# A minibinder for ribose 5-phosphate isomerase B

A phenylalanine sits in a loop just past the end of a β-strand, in a patch of surface otherwise rich in arginines and aspartates. This is our site on ribose 5-phosphate isomerase B from an unclassified Elusimicrobiota bacterium, and the binder is a 66-residue miniprotein. Every structure and effect on binding here is a computed prediction, and none has been measured.

Target sequence: MRIALGADHGGFPAKDALARRLIRAGHAVVDFGTDSEASTDYPDYARAVGRAVARGRVDRGVLICGTGIGMSIAANKVPGVRAAVVWNDKTAALAAEHNGANVLCLGGRVHSKAAIARMVAVWLATPFGEGRHARRLRKIARMEKGGDR

Starting binder: DDDDDDDEDRRIRLYFREDDGEYVATFRRRRGRITGTFRAVDDTEPLDSLLDPEIMAFAREMFDDD

A model of the two together, with the target as the first chain:
């Protein structure tokens, strides 16, 4: 699977650790940065990862900031992105099964590197549930295409 | 004099696995030009810049040229 990663300066160590685990698991990784402690603006990474996902250039995205919340807000401005903040294995599974999340957002200051990697693995391994969940995603898609202009 | 270190803001890294190990290609975009380096993940020195055309094409898709 092709997976895009992005993190701000508060999340990049967890991003780097995740990249290694994903490569060892057989995924290809596209890392949009950041790479250092230098202060950065998280929406830039959310946009890059979100666009890669929405355009079909990668299969999934992962965004890490301090809590994951800002990444989710910013990524969800990209049409076609369904970004979900998750905080345990159950919410990671539900984000896939119920919500068809194509971008996962995690808190690098909230969770250990091992916990982040485990939640991502659960999310990637959990199939979308279809049925009523697909209908609800179509309603979200209609909202994006001008339902509230 | 201009402060021209802004090319670091456009970095993309591709991590991938081949039969003989794990590799990273690092790409930068500056003024529409994409340049890249290629190395084994466990090696600190870049390989000669023999970038596979498929890797270059993928990198171009990853930069946001609409």
């Amino acid at each position: 699977m092709r997976i895009a990663l992005g993190a701000d300066h508060g999340g990049f160590p967890a991003k780097d650790a995740l990249a290694r685990r994903l490569i060892r698991a057989g995924h290809a990784v596209v890392d949009f940065g950041t790479d250092s402690e230098a202060s950065t603006d998280y929406p830039d990474y959310a946009r890059a990862v979100g666009r890669a996902v929405a355009r079909g250039r990668v299969d999934r995205g992962v965004l890490i900031c301090g809590t994951g919340i800002g990444m989710s807000i910013a990524a969800n401005k990209v049409p076609g992105v369904r970004a979900a903040v998750v905080w345990n294995d159950k919410t990671a599974a539900l984000a896939a099964e119920h919500n068809g999340a194509n971008v996962l957002c995690l808190g690098g200051r909230v969770h250990s590197k091992a916990a982040i990697a485990r939640m991502v693995a659960v999310w990637l391994a959990t199939p979308f549930g279809e049925g009523r969940h697909a209908r609800r995603l179509r309603k979200i898609a209609r909202m994006e295409k001008g339902g509230d202009r | 004099d201009d402060d021209d270190d802004d090319d670091e803001d456009r970095r993309i890294r591709l991590y991938f696995r081949e039969d003989d190990g794990e590799y990273v290609a690092t790409f930068r975009r500056r003024r529409g030009r994409i340049t890249g380096t290629f190395r084994a993940v466990d090696d600190t020195e870049p390989l000669d810049s023999l970038l596979d055309p498929e890797i270059m094409a993928f990198a171009r898709e990853m930069f946001d040229d609409d």

In the starting model, the binder's first strand pairs with the target's, backbone to backbone: binder Arg13 with target Asp31, and binder Tyr15 with target Val29. The binder's second helix lies over target Val30, Phe32 and Arg57, and its acidic tail reaches target Arg51 and Arg55. All changes are in the binder, and each mutant is built on the best design so far.

## p.Leu51Ser

With p.Leu51Ser, predicted affinity is maintained. Neither side chain at this loop position makes steady contact with the target. Binder Leu14 loses touch with target Val30, at no evident cost, and the starting design stays.

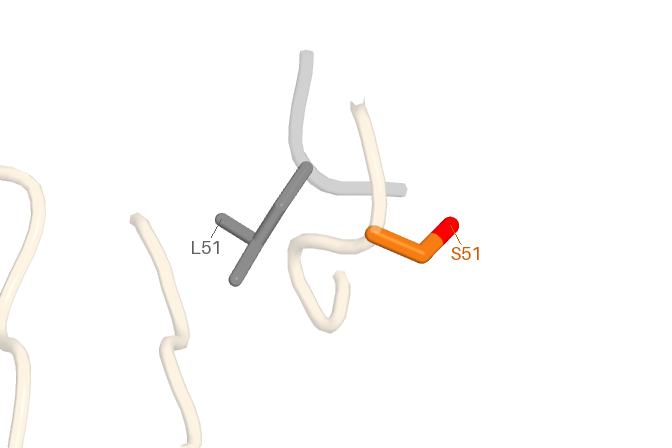
p.Leu51Ser with the old binder overlaid on the new pose, the old side chain gray and the new one orange; target residues, blue in these close-ups, are too distant to appear here. The close-ups each come from a single predicted structure, whose polar contacts are dashed; the description keeps to bonds found in a majority of the models.

## p.Glu22Leu and p.Phe58Asn

Modelling suggests that with p.Glu22Leu and p.Phe58Asn the binder loses affinity. In the starting design, binder Glu22 rests against target Ile23, and binder Phe58 covers target Arg2 and Val30. The mutant has no reliable placement, so its contacts cannot be read. Losing an aromatic cover or an acid near the target's arginines could each hurt, and both changes are dropped.

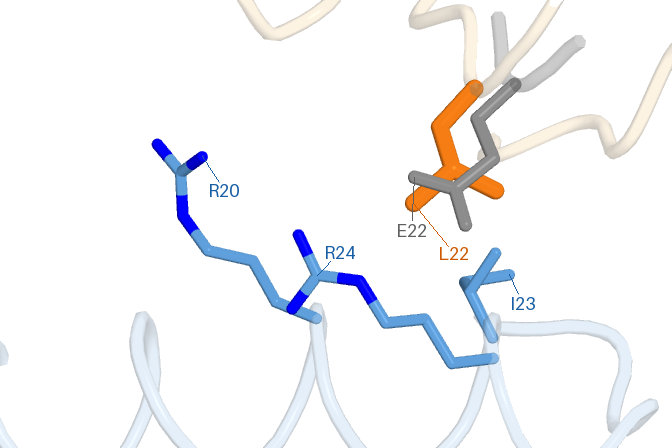
p.Glu22Leu with target Arg20, Ile23 and Arg24.

## p.Asp66Met

The p.Asp66Met change is a probable improvement in the model. The binder's terminal aspartate forms a salt bridge with target Arg55; methionine instead lies against target Phe32 and makes a backbone hydrogen bond to target Arg47. Meanwhile binder Asp65 takes up salt bridges with target Arg55 and Arg57. The tail seems to gain a nonpolar anchor without sacrificing its charge pairing, and Met66 is carried forward.

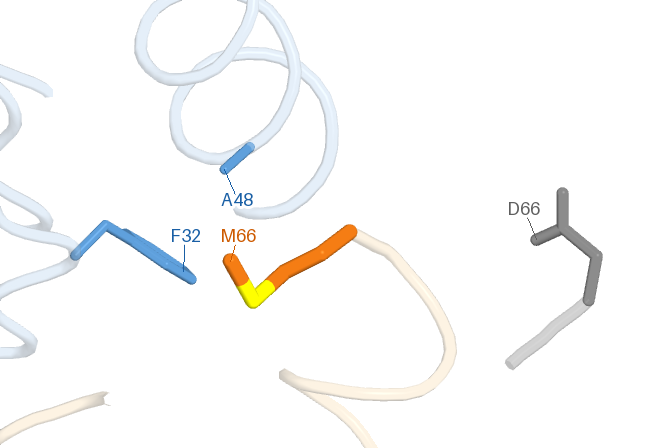
p.Asp66Met with target Phe32 and Ala48, the old binder overlaid on the new pose.

## p.Arg10Lys

Predicted binding by the p.Arg10Lys mutant resembles that of the best design so far. Neither basic side chain holds a steady target contact from this loop. Elsewhere, binder Val41 meets target Arg20, and binder Asp65 trades a backbone hydrogen bond to target Arg51 for contact with target Ala52. Arg10 stays.

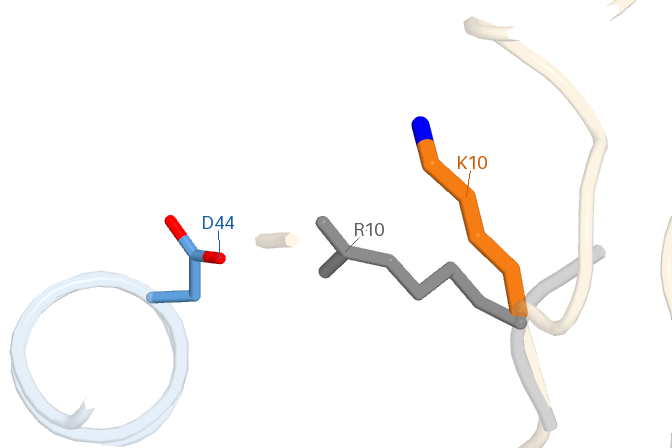
p.Arg10Lys with target Asp44.

## p.Phe58Tyr and p.Glu61Gln

With p.Phe58Tyr and p.Glu61Gln, predicted affinity improves. Like the phenylalanine, binder Tyr58 covers target Val30, but it also touches target Arg57 and hydrogen-bonds to its backbone. Binder Gln61 still leans on that arginine, without the glutamate's salt bridge. The tyrosine hydroxyl is an attractive explanation, though the pair does not let us assign credit. Both are kept.

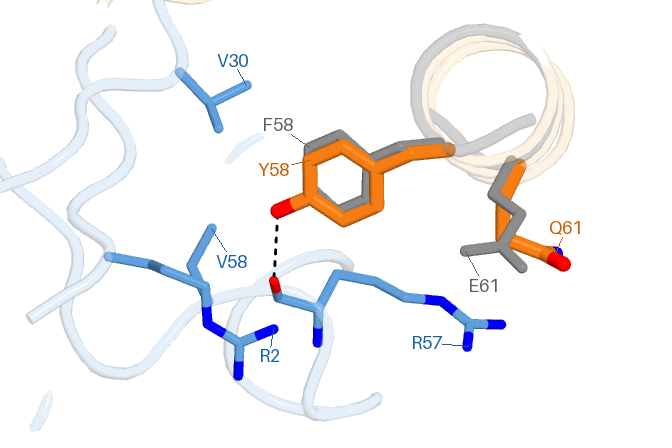
p.Phe58Tyr and p.Glu61Gln with target Arg2, Val30, Arg57 and Val58.

## p.Ile12Glu and p.Glu22Arg

Modelling suggests that with p.Ile12Glu and p.Glu22Arg the binder loses a great deal of affinity. Binder Ile12 normally contacts target Phe32, and binder Glu22 target Ile23, but the mutant cannot be placed with confidence. One change would put a carboxylate against an aromatic ring, and the other a positive charge near target Arg20 and Arg24. Either could be responsible, and neither is kept.

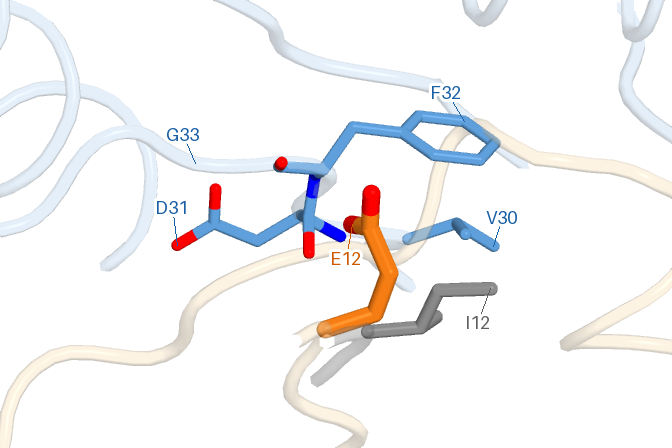
p.Ile12Glu, overlaid on the earlier design's pose, with target Val30, Asp31, Phe32 and Gly33.

## p.Ile12Val and p.Met62Leu

Together, p.Ile12Val and p.Met62Leu are a probable improvement in the model. Binder Val12 preserves the contact with target Phe32. Binder Leu62 keeps the methionine's contacts with target Phe32 and Arg57 but not with Val30. The contacts do not explain the gain, although more compact nonpolar side chains may settle better around the ring. Both are carried forward.

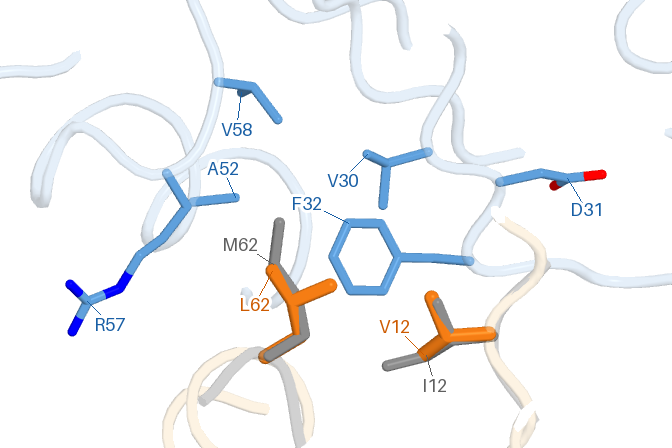
p.Met62Leu and p.Ile12Val with target Val30, Phe32 and Arg57 among the surrounding residues.

## p.Glu8Arg

Predicted binding by the p.Glu8Arg mutant is much like that of the best design so far. The charge reversal falls in a loop with no steady hold on the target before or after. Binder Met66 picks up target Ala48 without apparent benefit, and Glu8 stays.

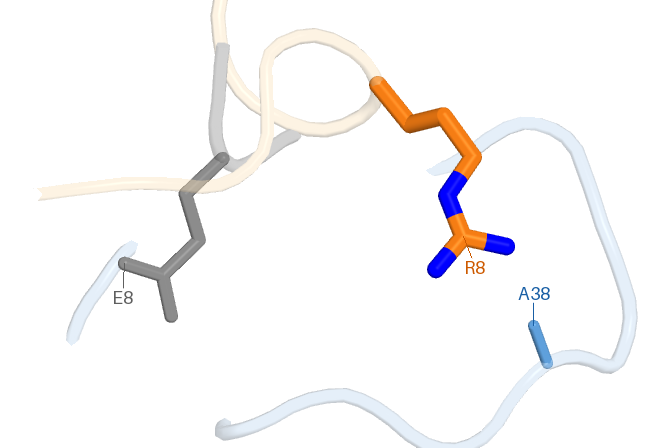
p.Glu8Arg with target Ala38, the old binder overlaid on the new pose.

## p.Tyr15Leu and p.Ile34Leu

With p.Tyr15Leu and p.Ile34Leu, predicted affinity improves. Binder Leu15 does what the tyrosine does, touching target Ile23 and Val29 and pairing with the Val29 backbone. Position 34, in the binder's third strand, stays clear of the target. Elsewhere, binder Val41 and Asp42 engage target Arg20, and binder Leu62 reaches target Val30. The binder may be seating more closely, through either change, and both are kept.

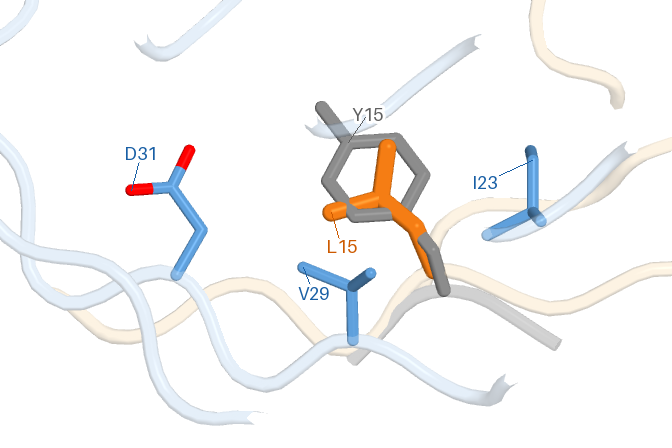
p.Tyr15Leu with target Ile23, Val29 and Asp31.

## p.Leu14Ile and p.Asp19Ala

Modelling suggests that with p.Leu14Ile and p.Asp19Ala the binder retains its affinity. Binder Leu14 lies against target Val30, whereas isoleucine only grazes target Val29. Loop position 19 has no steady target contact in either form. The leucine's contact looks dispensable, but the mutant offers no gain and is set aside.

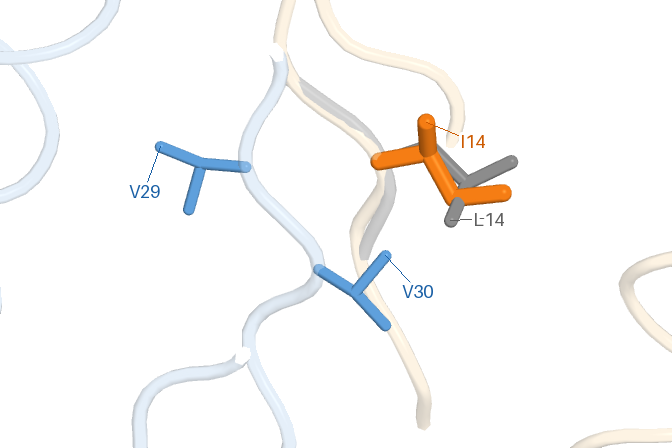
p.Leu14Ile with target Val29 and Val30.

## p.Glu8Arg and p.Leu15Ser

The combination of p.Glu8Arg and p.Leu15Ser is a probable impairment in the model. Binder Ser15 keeps the backbone pairing and touches target Ile23, but loses the leucine's packing against target Val29. Binder Glu22 loses its salt bridges to target Arg20 and Arg24, and binder Val41 leaves Arg20. Arg8 again has no steady contact and was neutral earlier, so suspicion falls on the serine. Neither change is kept.

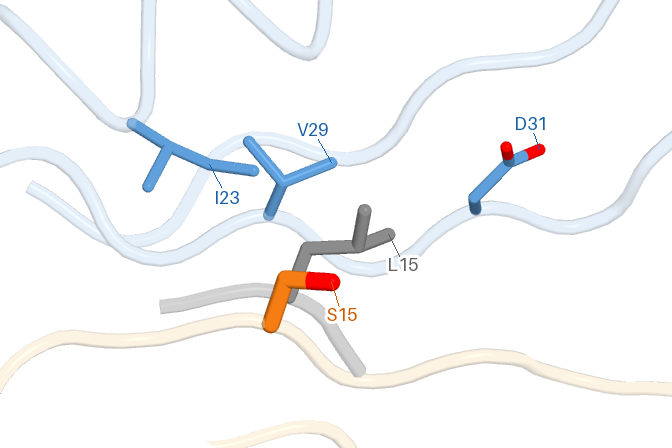
p.Leu15Ser, from the mutant also carrying p.Glu8Arg, with target Ile23, Val29 and Asp31.

## p.Leu15Ser

Predicted binding by the p.Leu15Ser single mutant trails that of the best design so far, so the serine is enough to do harm. Packing against target Val29 goes again, along with binder Glu22's bridge to target Arg24 and the hold of binder Val41 and Asp42 on target Arg20. A new contact between binder Phe16 and target Ala28 does not compensate. Serine is presumably too small and polar to fill the space between target Ile23 and Val29, so Leu15 stays.

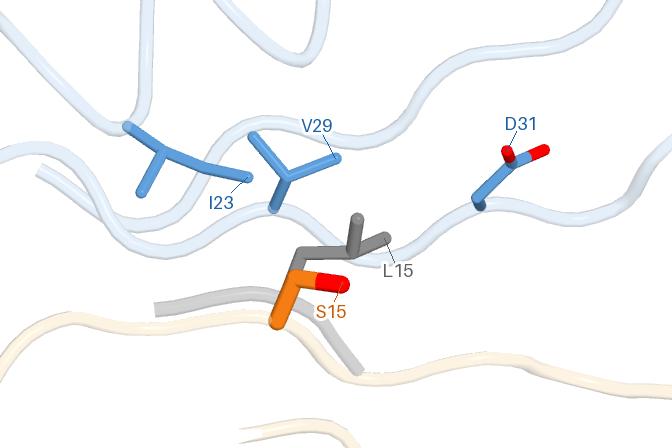
p.Leu15Ser alone, with target Ile23, Val29 and Asp31.

## p.Asp3Ala and p.Leu15Ser

With p.Asp3Ala and p.Leu15Ser, predicted affinity worsens. Position 3, in the binder's first helix, has no steady target contact as either residue. The serine brings its familiar losses at target Val29, Arg20 and Arg24, which probably account for the result. Both changes are discarded.

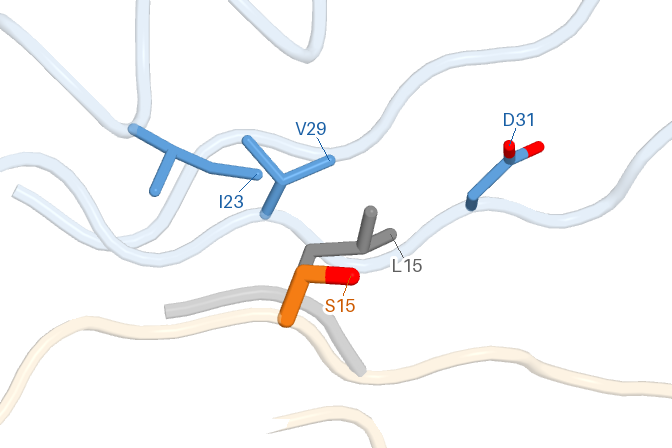
p.Leu15Ser, from the mutant also carrying p.Asp3Ala, with target Ile23, Val29 and Asp31.

## p.Leu14Ile and p.Asp43Gly

Modelling suggests that with p.Leu14Ile and p.Asp43Gly the binder's affinity holds steady. Binder Ile14 again gives up target Val30 and just brushes Val29. Loop position 43, unlike its neighbour Asp42, does not engage the target, and glycine leaves it that way. The best design so far stands.

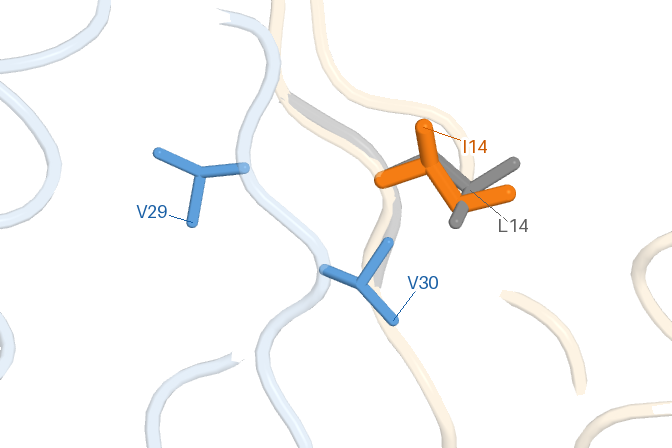
p.Leu14Ile, from the mutant also carrying p.Asp43Gly, with target Val29 and Val30.

## p.Arg13Lys and p.Leu15Ser

Together, p.Arg13Lys and p.Leu15Ser are a probable impairment in the model. Binder Arg13 forms salt bridges with target Asp16, Asp31 and Asp35, despite the like charge of target Lys15 nearby. Lysine keeps the backbone pairing and touches Asp31, but makes none of these bridges, perhaps because it lacks arginine's broad guanidinium group. The serine also loses target Val29 and is harmful alone, so the lysine's own cost is unknown. Neither is kept.

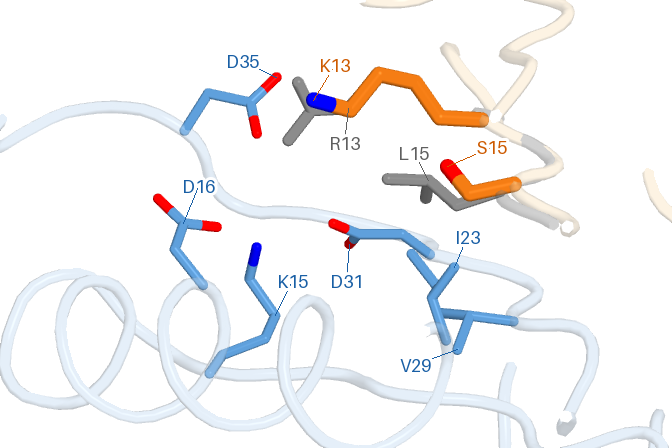
p.Arg13Lys and p.Leu15Ser with target Lys15, Asp16, Ile23, Val29, Asp31 and Asp35.

## p.Tyr58His

Predicted binding by the p.Tyr58His mutant falls short of the best design so far. Binder Tyr58 spans target Arg2, Val30 and Arg57 and hydrogen-bonds to the Arg57 backbone; histidine retains only the contact with Arg57. Binder Met66 also slips off target Ala48. The smaller, more polar ring seems unable to cover the patch or reach the backbone, and Tyr58 stays.

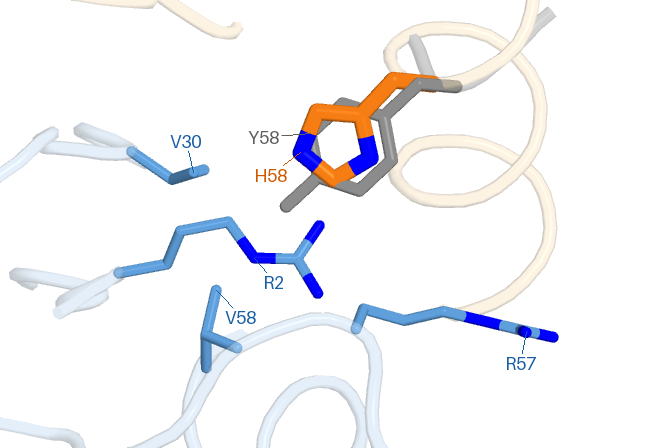
p.Tyr58His with target Arg2, Val30, Arg57 and Val58.

## p.Leu15Ser and p.Gln61Arg

With p.Leu15Ser and p.Gln61Arg, predicted affinity worsens. Binder Arg61 lies against target Arg57 as the glutamine does, but brings like charges together. The serine again loses target Val29, while binder Glu22 loses its salt bridges and binder Leu14 leaves target Val30. Repulsion may add to the damage, though the serine could explain it alone. Both are dropped.

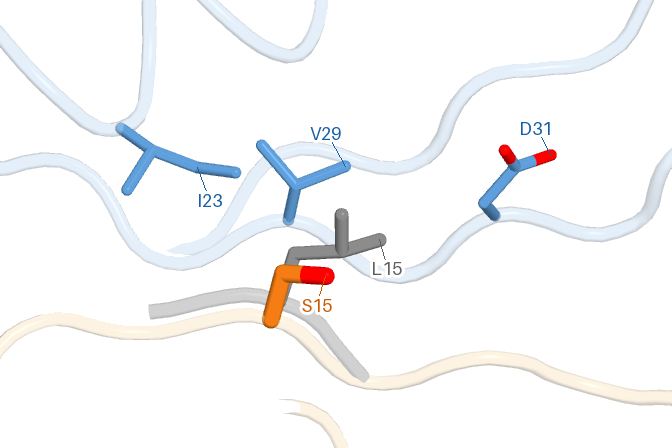
p.Leu15Ser, from the mutant also carrying p.Gln61Arg, with target Ile23, Val29 and Asp31.

## p.Arg13Trp and p.Arg17Val

Modelling suggests that with p.Arg13Trp and p.Arg17Val the binder suffers a large loss of affinity. No dependable pose emerges. Binder Arg17 makes only glancing contact with target Ile23 and Arg24, whereas binder Arg13 ties together the target's aspartate cluster. A bulky, neutral indole among those acids is the likelier culprit, though the pair cannot prove it. Neither change is kept.

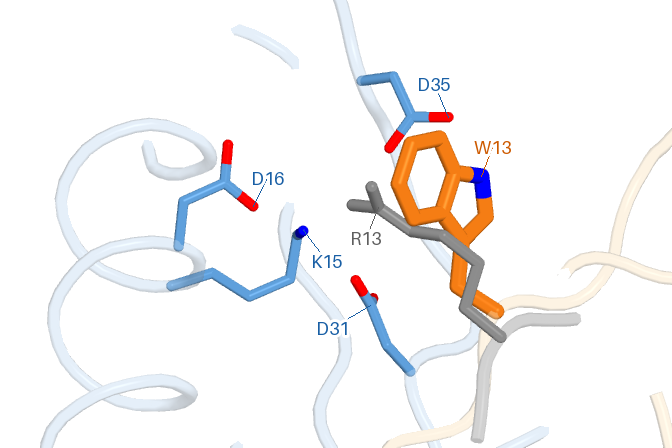
p.Arg13Trp, overlaid on the earlier design's pose, with target Lys15, Asp16, Asp31 and Asp35.

## p.Arg17Trp

The p.Arg17Trp change is a probable impairment in the model. Tryptophan presses against target Ile23 and Arg24, which the arginine only skims. However, binder Leu15 loses target Ile23, binder Glu22 loses its bridge to target Arg24, and binder Val41 leaves target Arg20. The indole appears to gain its contacts by displacing more useful ones, so Arg17 stays.

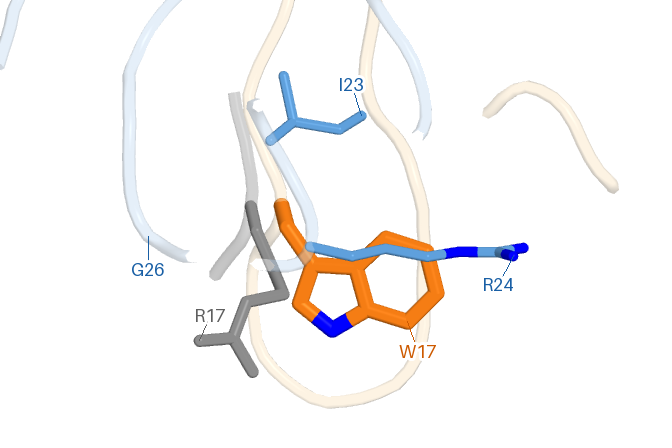
p.Arg17Trp with target Ile23, Arg24 and Gly26.

## What this target wants

The best design overall carries p.Ile12Val, p.Tyr15Leu, p.Ile34Leu, p.Phe58Tyr, p.Glu61Gln, p.Met62Leu and p.Asp66Met. It is predicted to bind far better than the starting design, and its interface is modelled with confidence.

Final binder: DDDDDDDEDRRVRLLFREDDGEYVATFRRRRGRLTGTFRAVDDTEPLDSLLDPEIMAYARQLFDDM

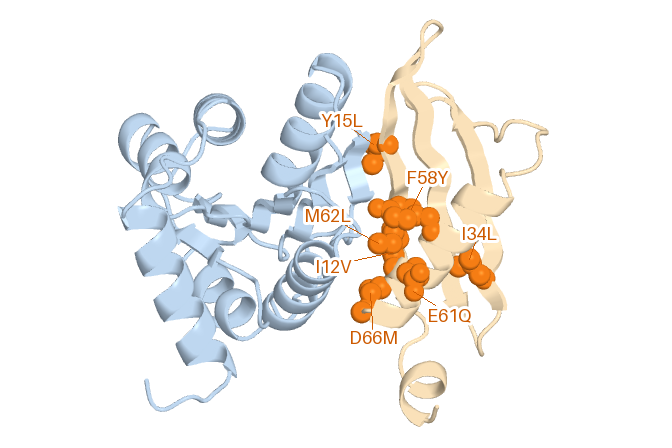
The final complex, with the target pale blue, the binder pale orange and the side chains that differ from the start as orange spheres.

The predictions favor a binder strand paired with target Val29 and Asp31, with nonpolar side chains on either side of it. Binder Val12, Leu62 and Met66 gather around target Phe32, and binder Leu15 fills the space by target Ile23 and Val29. At binder position 58 they favor tyrosine, which covers target Val30 and reaches the Arg57 backbone, with neutral Gln61 sufficient beside it.

Around this core, the favored design matches charges. Binder Arg11 and Arg13 face the target's aspartates, binder Glu22 and Asp42 meet target Arg20, with Glu22 also reaching Arg24, and binder Asp65 pairs with target Arg55 and Arg57. Binder positions 8, 10, 14, 19, 43 and 51 tolerate the changes tried.

The clearest things to avoid, on these predictions, are serine at binder position 15, histidine at 58 and tryptophan at 17. Paired changes also argue, less directly, against a charge at 12, asparagine at 58, and giving up either the arginine at 13 or the acid at 22.